The target is the bacterial osmotically inducible protein OsmC.

Target sequence: MEMNITYKDGKKFIATCRKHEVIIDQPIDNDGKDEGATPPELFIASLGSCIGVYVLAYCKNAGIKTEGMTINVKWEKAKNPDRIGEIKVDIKLQEDVGKRKAALLKVAEHCLIHNTILHQPKMEIEISTLG

Starting nanobody, numbered sequentially along its chain: QVQLQESGGGTVQPGGSLKLSCSAAPERSIMVISMGWFRQAPGQEREFVAGIELYFAFPYYADSVKGRFTISRDNAMNAVYLQMNSVKAEDTAVYYCAAEAIDLDSDSSDSDIYWGQGTQVTVSS

Structure prediction before any mutation:
Amino acid sequence: MEMNITYKDGKKFIATCRKHEVIIDQPIDNDGKDEGATPPELFIASLGSCIGVYVLAYCKNAGIKTEGMTINVKWEKAKNPDRIGEIKVDIKLQEDVGKRKAALLKVAEHCLIHNTILHQPKMEIEISTLG
Amino acid sequence: QVQLQESGGGTVQPGGSLKLSCSAAPERSIMVISMGWFRQAPGQEREFVAGIELYFAFPYYADSVKGRFTISRDNAMNAVYLQMNSVKAEDTAVYYCAAEAIDLDSDSSDSDIYWGQGTQVTVSS
Repeated sequence: MEMNITYKDGKKFIATCRKHEVIIDQPIDNDGKDEGATPPELFIASLGSCIGVYVLAYCKNAGIKTEGMTINVKWEKAKNPDRIGEIKVDIKLQEDVGKRKAALLKVAEHCLIHNTILHQPKMEIEISTLG
Repeated sequence: QVQLQESGGGTVQPGGSLKLSCSAAPERSIMVISMGWFRQAPGQEREFVAGIELYFAFPYYADSVKGRFTISRDNAMNAVYLQMNSVKAEDTAVYYCAAEAIDLDSDSSDSDIYWGQGTQVTVSS
């Protein structure tokens, strides 16, 4: 799996993966042009949508209506080090899920991105000079 | 419970190819989230070969098989396949299908690993 991130200008980057591009920028009050989401916002979007994929799969199998499903994610900073320190996810469905609420919570907690956060990946960083 | 059934094992010449299959039959309360293959040669510990996360189809491989083996899943996400190419003598082993699943009716949030019975792969001239 590979993604290329290319600096463009100002504070803007373009991420390319397969045939898709994502514009990454900063708001105007942080010297950006507000042409794309910020890196922390993309991190949150990946988590929220990953939860959505797993919840959607469960709901379709269980016969739960999925139209109008929304996922609201709130987050707060922590220090030592500076990081995202708290994440709260609120999943809204059109129908009352009743007894299946506990199963939905388990499903949400087993999505790929959630597991990646809880089970720290090995990370290596290398710097080289463009030839 | 998840019932796993392997097939496709057999004898293959060095440099040849073989395709293993595993079907999963989970009970209604069980959600399988990933599947994969482990192998065990005589006198060796069981070792990871390849796995795939089912909802994003993310494959991952042991270094010893990377570039030679390919894991895939069917669109219904109840079967996985291991395409073994350029096989070597050291690939001789019993290959076990494995599934990581969650029990949606349990109070525990832990996942469990379910194992197949194994299928023999023998690489010989």

All structures here are computed, and so is every verdict on whether a change helps, harms or preserves binding; nothing was measured.

Q: What consequence does F56V/S106W have for the nanobody's binding to the target?

A: Predicted binding becomes much weaker. In the baseline, F56 in CDR2 rests against target C50, V53, Y54 and L112, while S106 in CDR3 makes a backbone hydrogen bond to target K106. The variant has no reliable pose. Valine may underfill the hydrophobic patch, or tryptophan may crowd the loop.

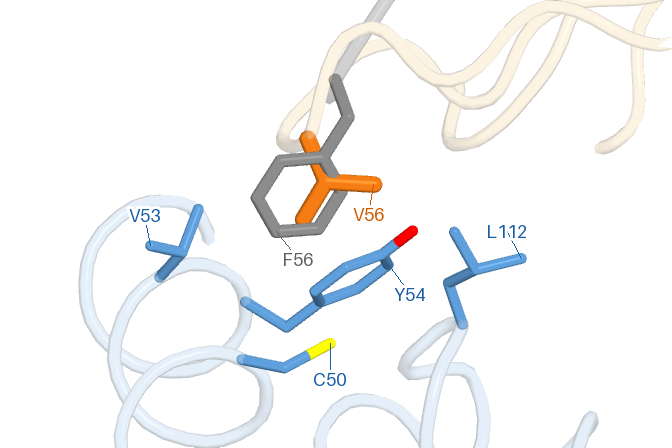
F56V by target C50, V53, Y54 and L112, with the old side chain gray, the new one orange and target residues blue. Dashes in these pictures mark polar contacts in a single prediction; the text counts only contacts that most of the models share.

Q: Would Y55V/F56W/S108A strengthen the nanobody's grip?

A: No, the modelled grip weakens sharply, again without a trustworthy pose. Y55 lay against target Y54 and A57, and S108 had a backbone hydrogen bond to target K106. Position 56 may need phenylalanine's size and shape, though neither replacement is tested alone.

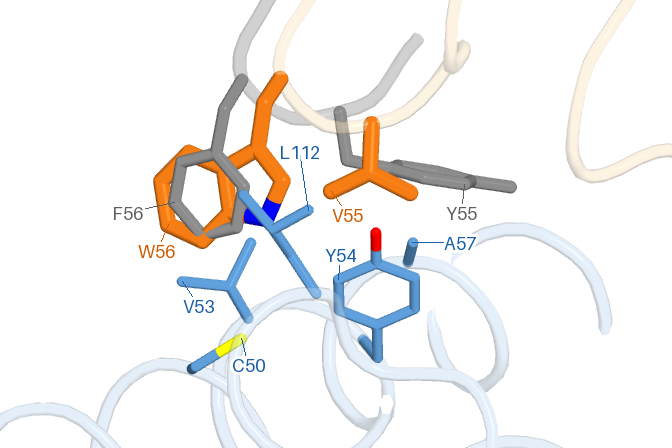
F56W and Y55V by target C50, V53, Y54, A57 and L112.

Q: Is the P59L/D105S/S108Q variant likely to gain or lose affinity?

A: It is predicted to lose affinity. Q108 keeps the backbone bond to target K106, position 105 still has no steady contact, and L59 loses proline's faint touch on target M1. Binder L104 even gains target V107, so the contacts do not explain the loss.

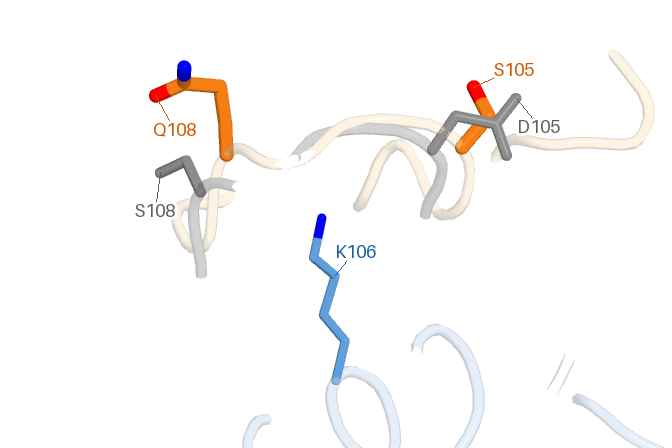
S108Q and D105S near target K106.

Q: In what direction, if any, would S108R/D110S in CDR3 move binding?

A: Predicted binding stays about level, and the baseline stands. R108 keeps the bond to target K106, which fits an interaction made through the backbone, and S110 grazes target H110 as aspartate did. Binder I33, F58 and L104 lose packing on target H110, L112 and A103, respectively, at no evident cost.

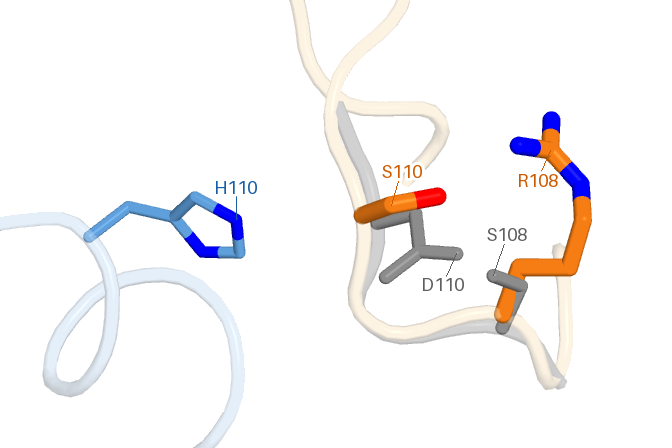
S108R and D110S near target H110.

Q: Gain, loss or no change from I33L in CDR1?

A: A predicted gain, and this becomes the baseline. Both side chains lie against target H110, while binder L104 now also reaches target V107. Leucine is just as large and nonpolar but branches farther from the backbone, which may fit better beside the histidine ring.

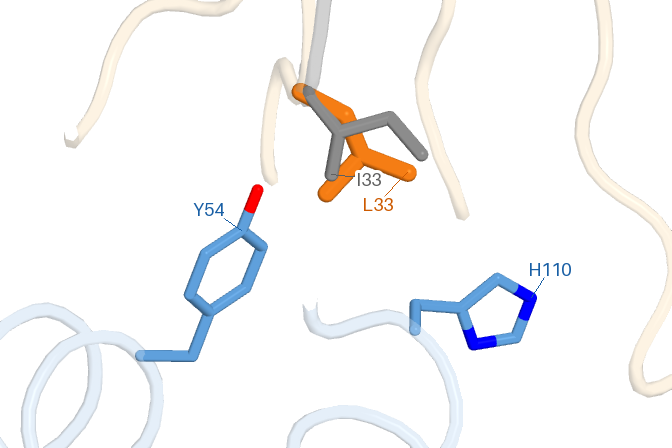
I33L by target Y54 and H110.

Q: How would I102Q in CDR3 change the interaction?

A: It is predicted to weaken it greatly. Glutamine keeps isoleucine's contacts with target K106 and H110 and adds a hydrogen bond to H110, while binder M31 gains target Y54. The site probably prefers a nonpolar side chain, since a new hydrogen bond may not repay the cost of taking an amide out of water.

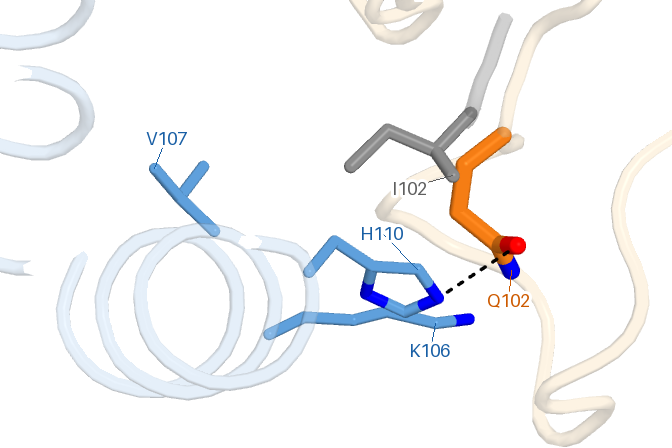
I102Q by target K106, V107 and H110.

Q: What does M31Y/Y55M/L104I do to binding?

A: Computed binding becomes far weaker. Y31 adds target Y58 to methionine's contact with V107, and M55 adds target V53 to Y54 and A57. In CDR3, I104 keeps target Y58 but trades V107 for A103. Broader contact does not ensure a better fit, and no single change can be blamed.

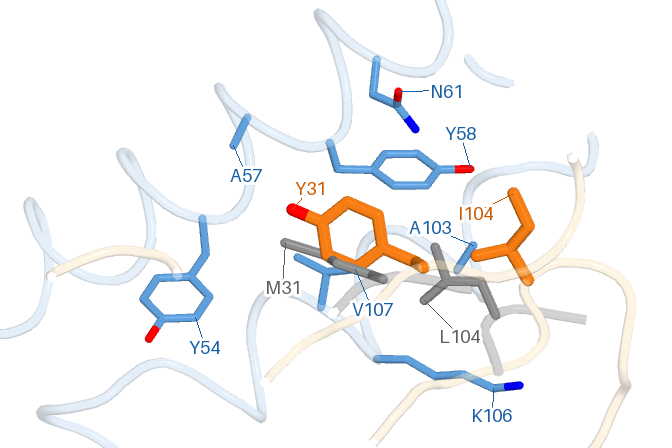
L104I and M31Y by target Y54, Y58, A103 and V107.

Q: Would R28L/I102V/S108T tighten the nanobody's hold?

A: No, the predicted hold stays roughly where it was, as does the baseline. In CDR1, L28 meets target Y58, N61 and A62, where arginine only brushed N61. Binder M31 and Y55 also gain target H110 and V53, respectively. T108 keeps the backbone bond, and V102 still rests on target K106 and H110, consistent with a nonpolar preference there.

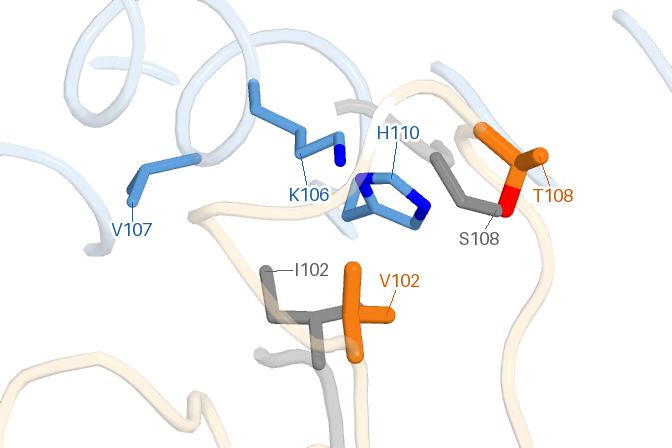
I102V and S108T by target K106, V107 and H110.

Q: Is R28Y/Y55I likely to raise or lower affinity?

A: Modelled affinity falls. Y28 finds no steady contact, I55 keeps target Y54 but exchanges A57 for V53, and binder L104 loses target V107. A flat ring at 55 may cover this helix better than a branched chain, although the change at 28 could contribute.

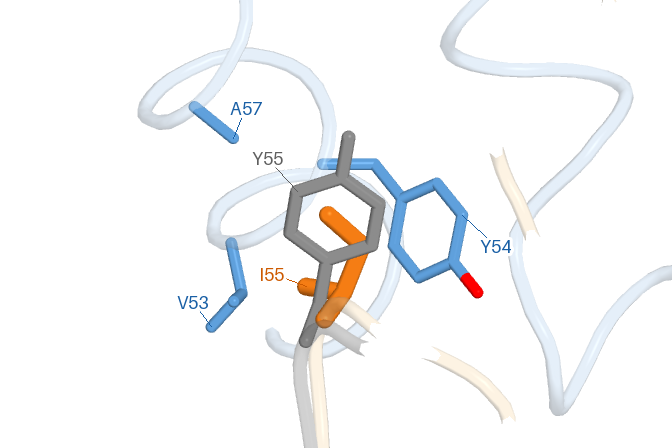
Y55I by target V53, Y54 and A57.

Q: Which way, if any, would M31F/I113L move binding?

A: Upward in the prediction, giving a new baseline. M31 touched only target V107, whereas F31 spans Y54, A57, Y58 and V107, a largely hydrophobic surface suited to an aromatic ring. Position 113 in CDR3 makes no steady contact either way. F31 is thus the likelier cause, but it is not tested alone.

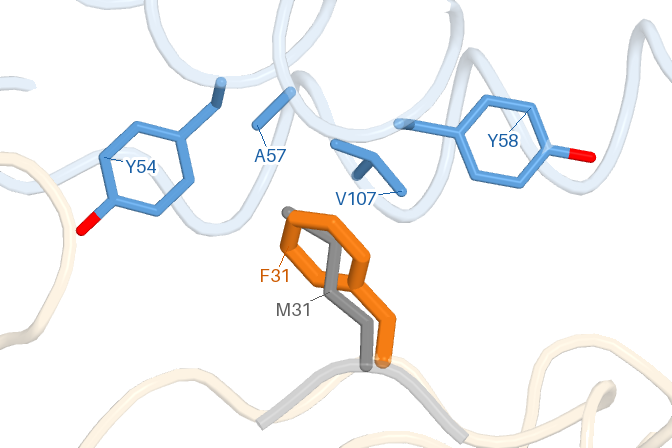
M31F by target Y54, A57, Y58 and V107.

Q: Gain, loss or no change from R28P/A101G/S109N?

A: A computed gain, and all three changes join the baseline. Positions 28 and 101 have no steady target contact before or after, and N109 keeps serine's backbone hydrogen bond to target H110. The contacts leave the gain unexplained, though proline and glycine could alter the shapes of CDR1 and CDR3.

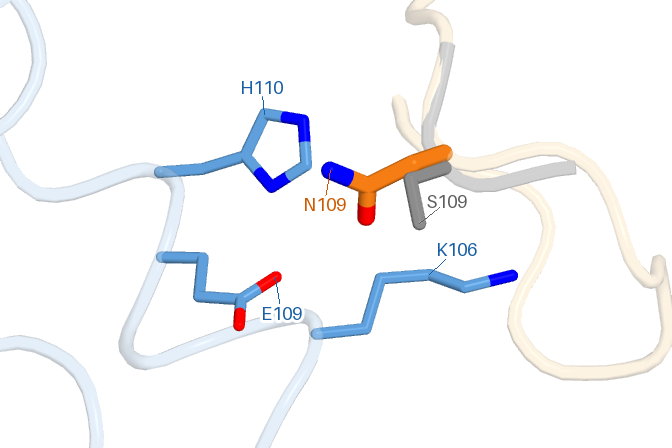
S109N by target K106, E109 and H110.

Q: How would F31S/F58L/L104N affect the interaction?

A: It would weaken it greatly, by prediction. S31 only skims target Y58 and V107, giving up the ring's broad coverage. N104 keeps target A103 but loses Y58, while binder L58 touches target M1 as phenylalanine did. Placing polar side chains at 31 and 104 plausibly strips away hydrophobic packing around target Y58.

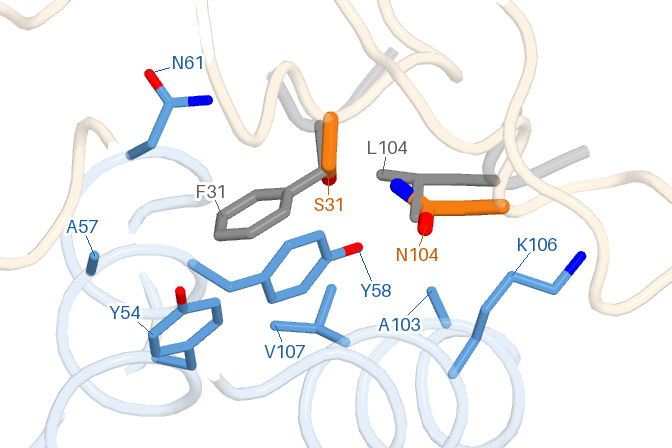
F31S and L104N by target Y54, A57, Y58, A103 and V107.

Q: What consequence does F31L/Y55K/N109S have for binding?

A: Predicted binding becomes much weaker. L31 retains only target V107, K55 still meets target Y54 and A57, and S109 keeps the backbone bond. Binder L104 gains target K106 and V107, while I102 loses V107. Reduced coverage at 31 or a charge on the nonpolar surface at 55 could be responsible, and the return to serine may also matter.

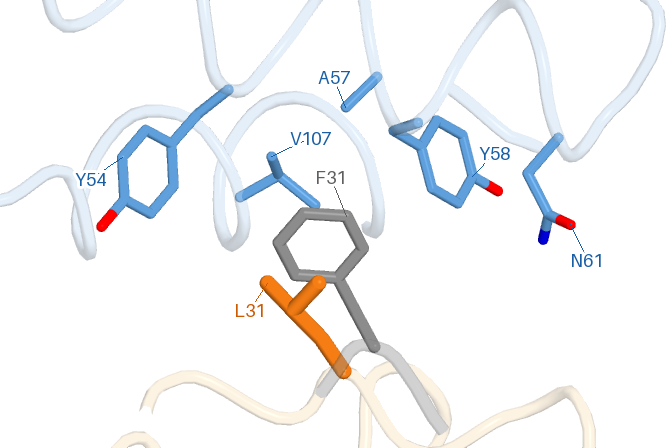
F31L by target Y54, A57, Y58 and V107.

Q: Would V32L in CDR1 strengthen the grip?

A: No, computed binding stays about the same, and the change is not kept. Although its neighbors F31 and L33 both touch the target, position 32 has no steady contact with either side chain.

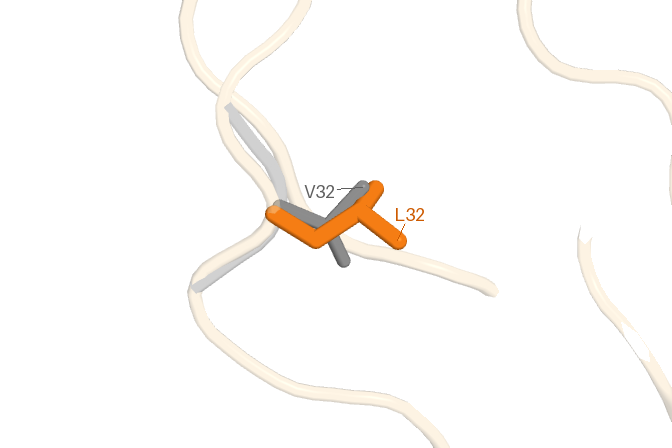
V32L, with no target residue close enough to be drawn.

Q: Is the F58L variant likely to gain or lose affinity?

A: Likely neither; predicted affinity holds, and the baseline stays. Leucine rests on target M1 just as phenylalanine did, so this CDR2 contact seems not to need a ring. That points to the other changes as the source of the loss with F31S/F58L/L104N.

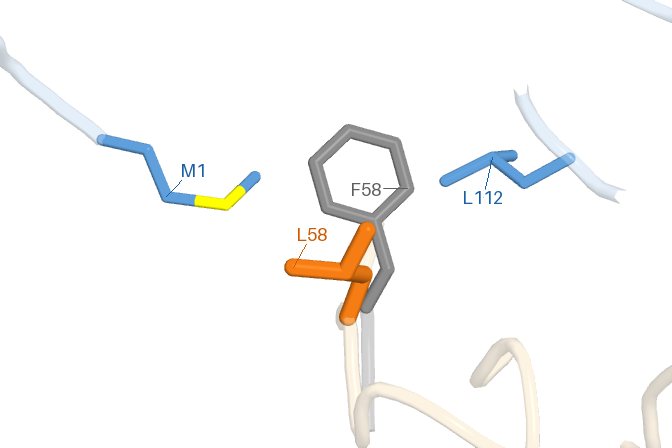
F58L by target M1 and L112.

Q: In what direction, if any, would S111P in CDR3 move binding?

A: Predicted binding stays put, and the change is not kept. Serine has no steady contact and proline only grazes target H110, apparently too lightly to matter.

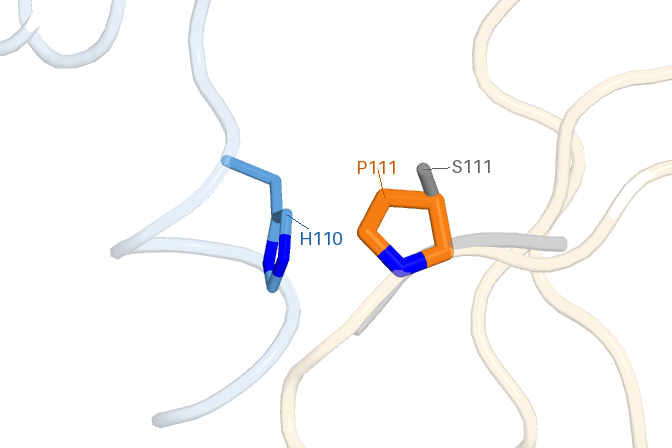
S111P near target H110.

The best design carries R28P/M31F/I33L/A101G/S109N/I113L. It is predicted to bind far better than the starting nanobody, with a confidently modelled interface.

Final sequence: QVQLQESGGGTVQPGGSLKLSCSAAPEPSIFVLSMGWFRQAPGQEREFVAGIELYFAFPYYADSVKGRFTISRDNAMNAVYLQMNSVKAEDTAVYYCAAEGIDLDSDSNDSDLYWGQGTQVTVSS

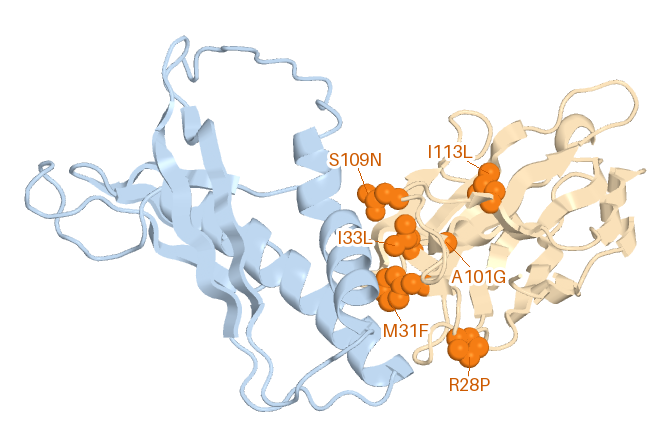
The final complex, with the target pale blue, the binder pale orange and side chains that differ from the start as orange spheres.

The predictions favor a binder that covers the target's helices with well-fitted hydrophobic side chains. In CDR1, that means phenylalanine at 31, across target Y54, A57, Y58 and V107, and leucine at 33, against target Y54 and H110. In CDR2, they favor keeping Y55 on target Y54 and A57, and F56 on target C50, V53, Y54 and L112. Binder E53, never varied, hydrogen-bonds to target Y54. In CDR3, they favor nonpolar I102 against target K106, V107 and H110, and L104 against target Y58 and A103.

Backbone hydrogen bonds complete the interface, from binder D103, S106 and S108 to target K106, and from binder N109 to target H110. Position 108 appears to accept varied side chains, and binder positions 32, 58 and 111 tolerate the replacements tried.

The clearest change to avoid is polar glutamine at 102. The predictions also disfavor shrinking F31 or replacing Y55, F56 or L104, although that evidence comes from combined changes.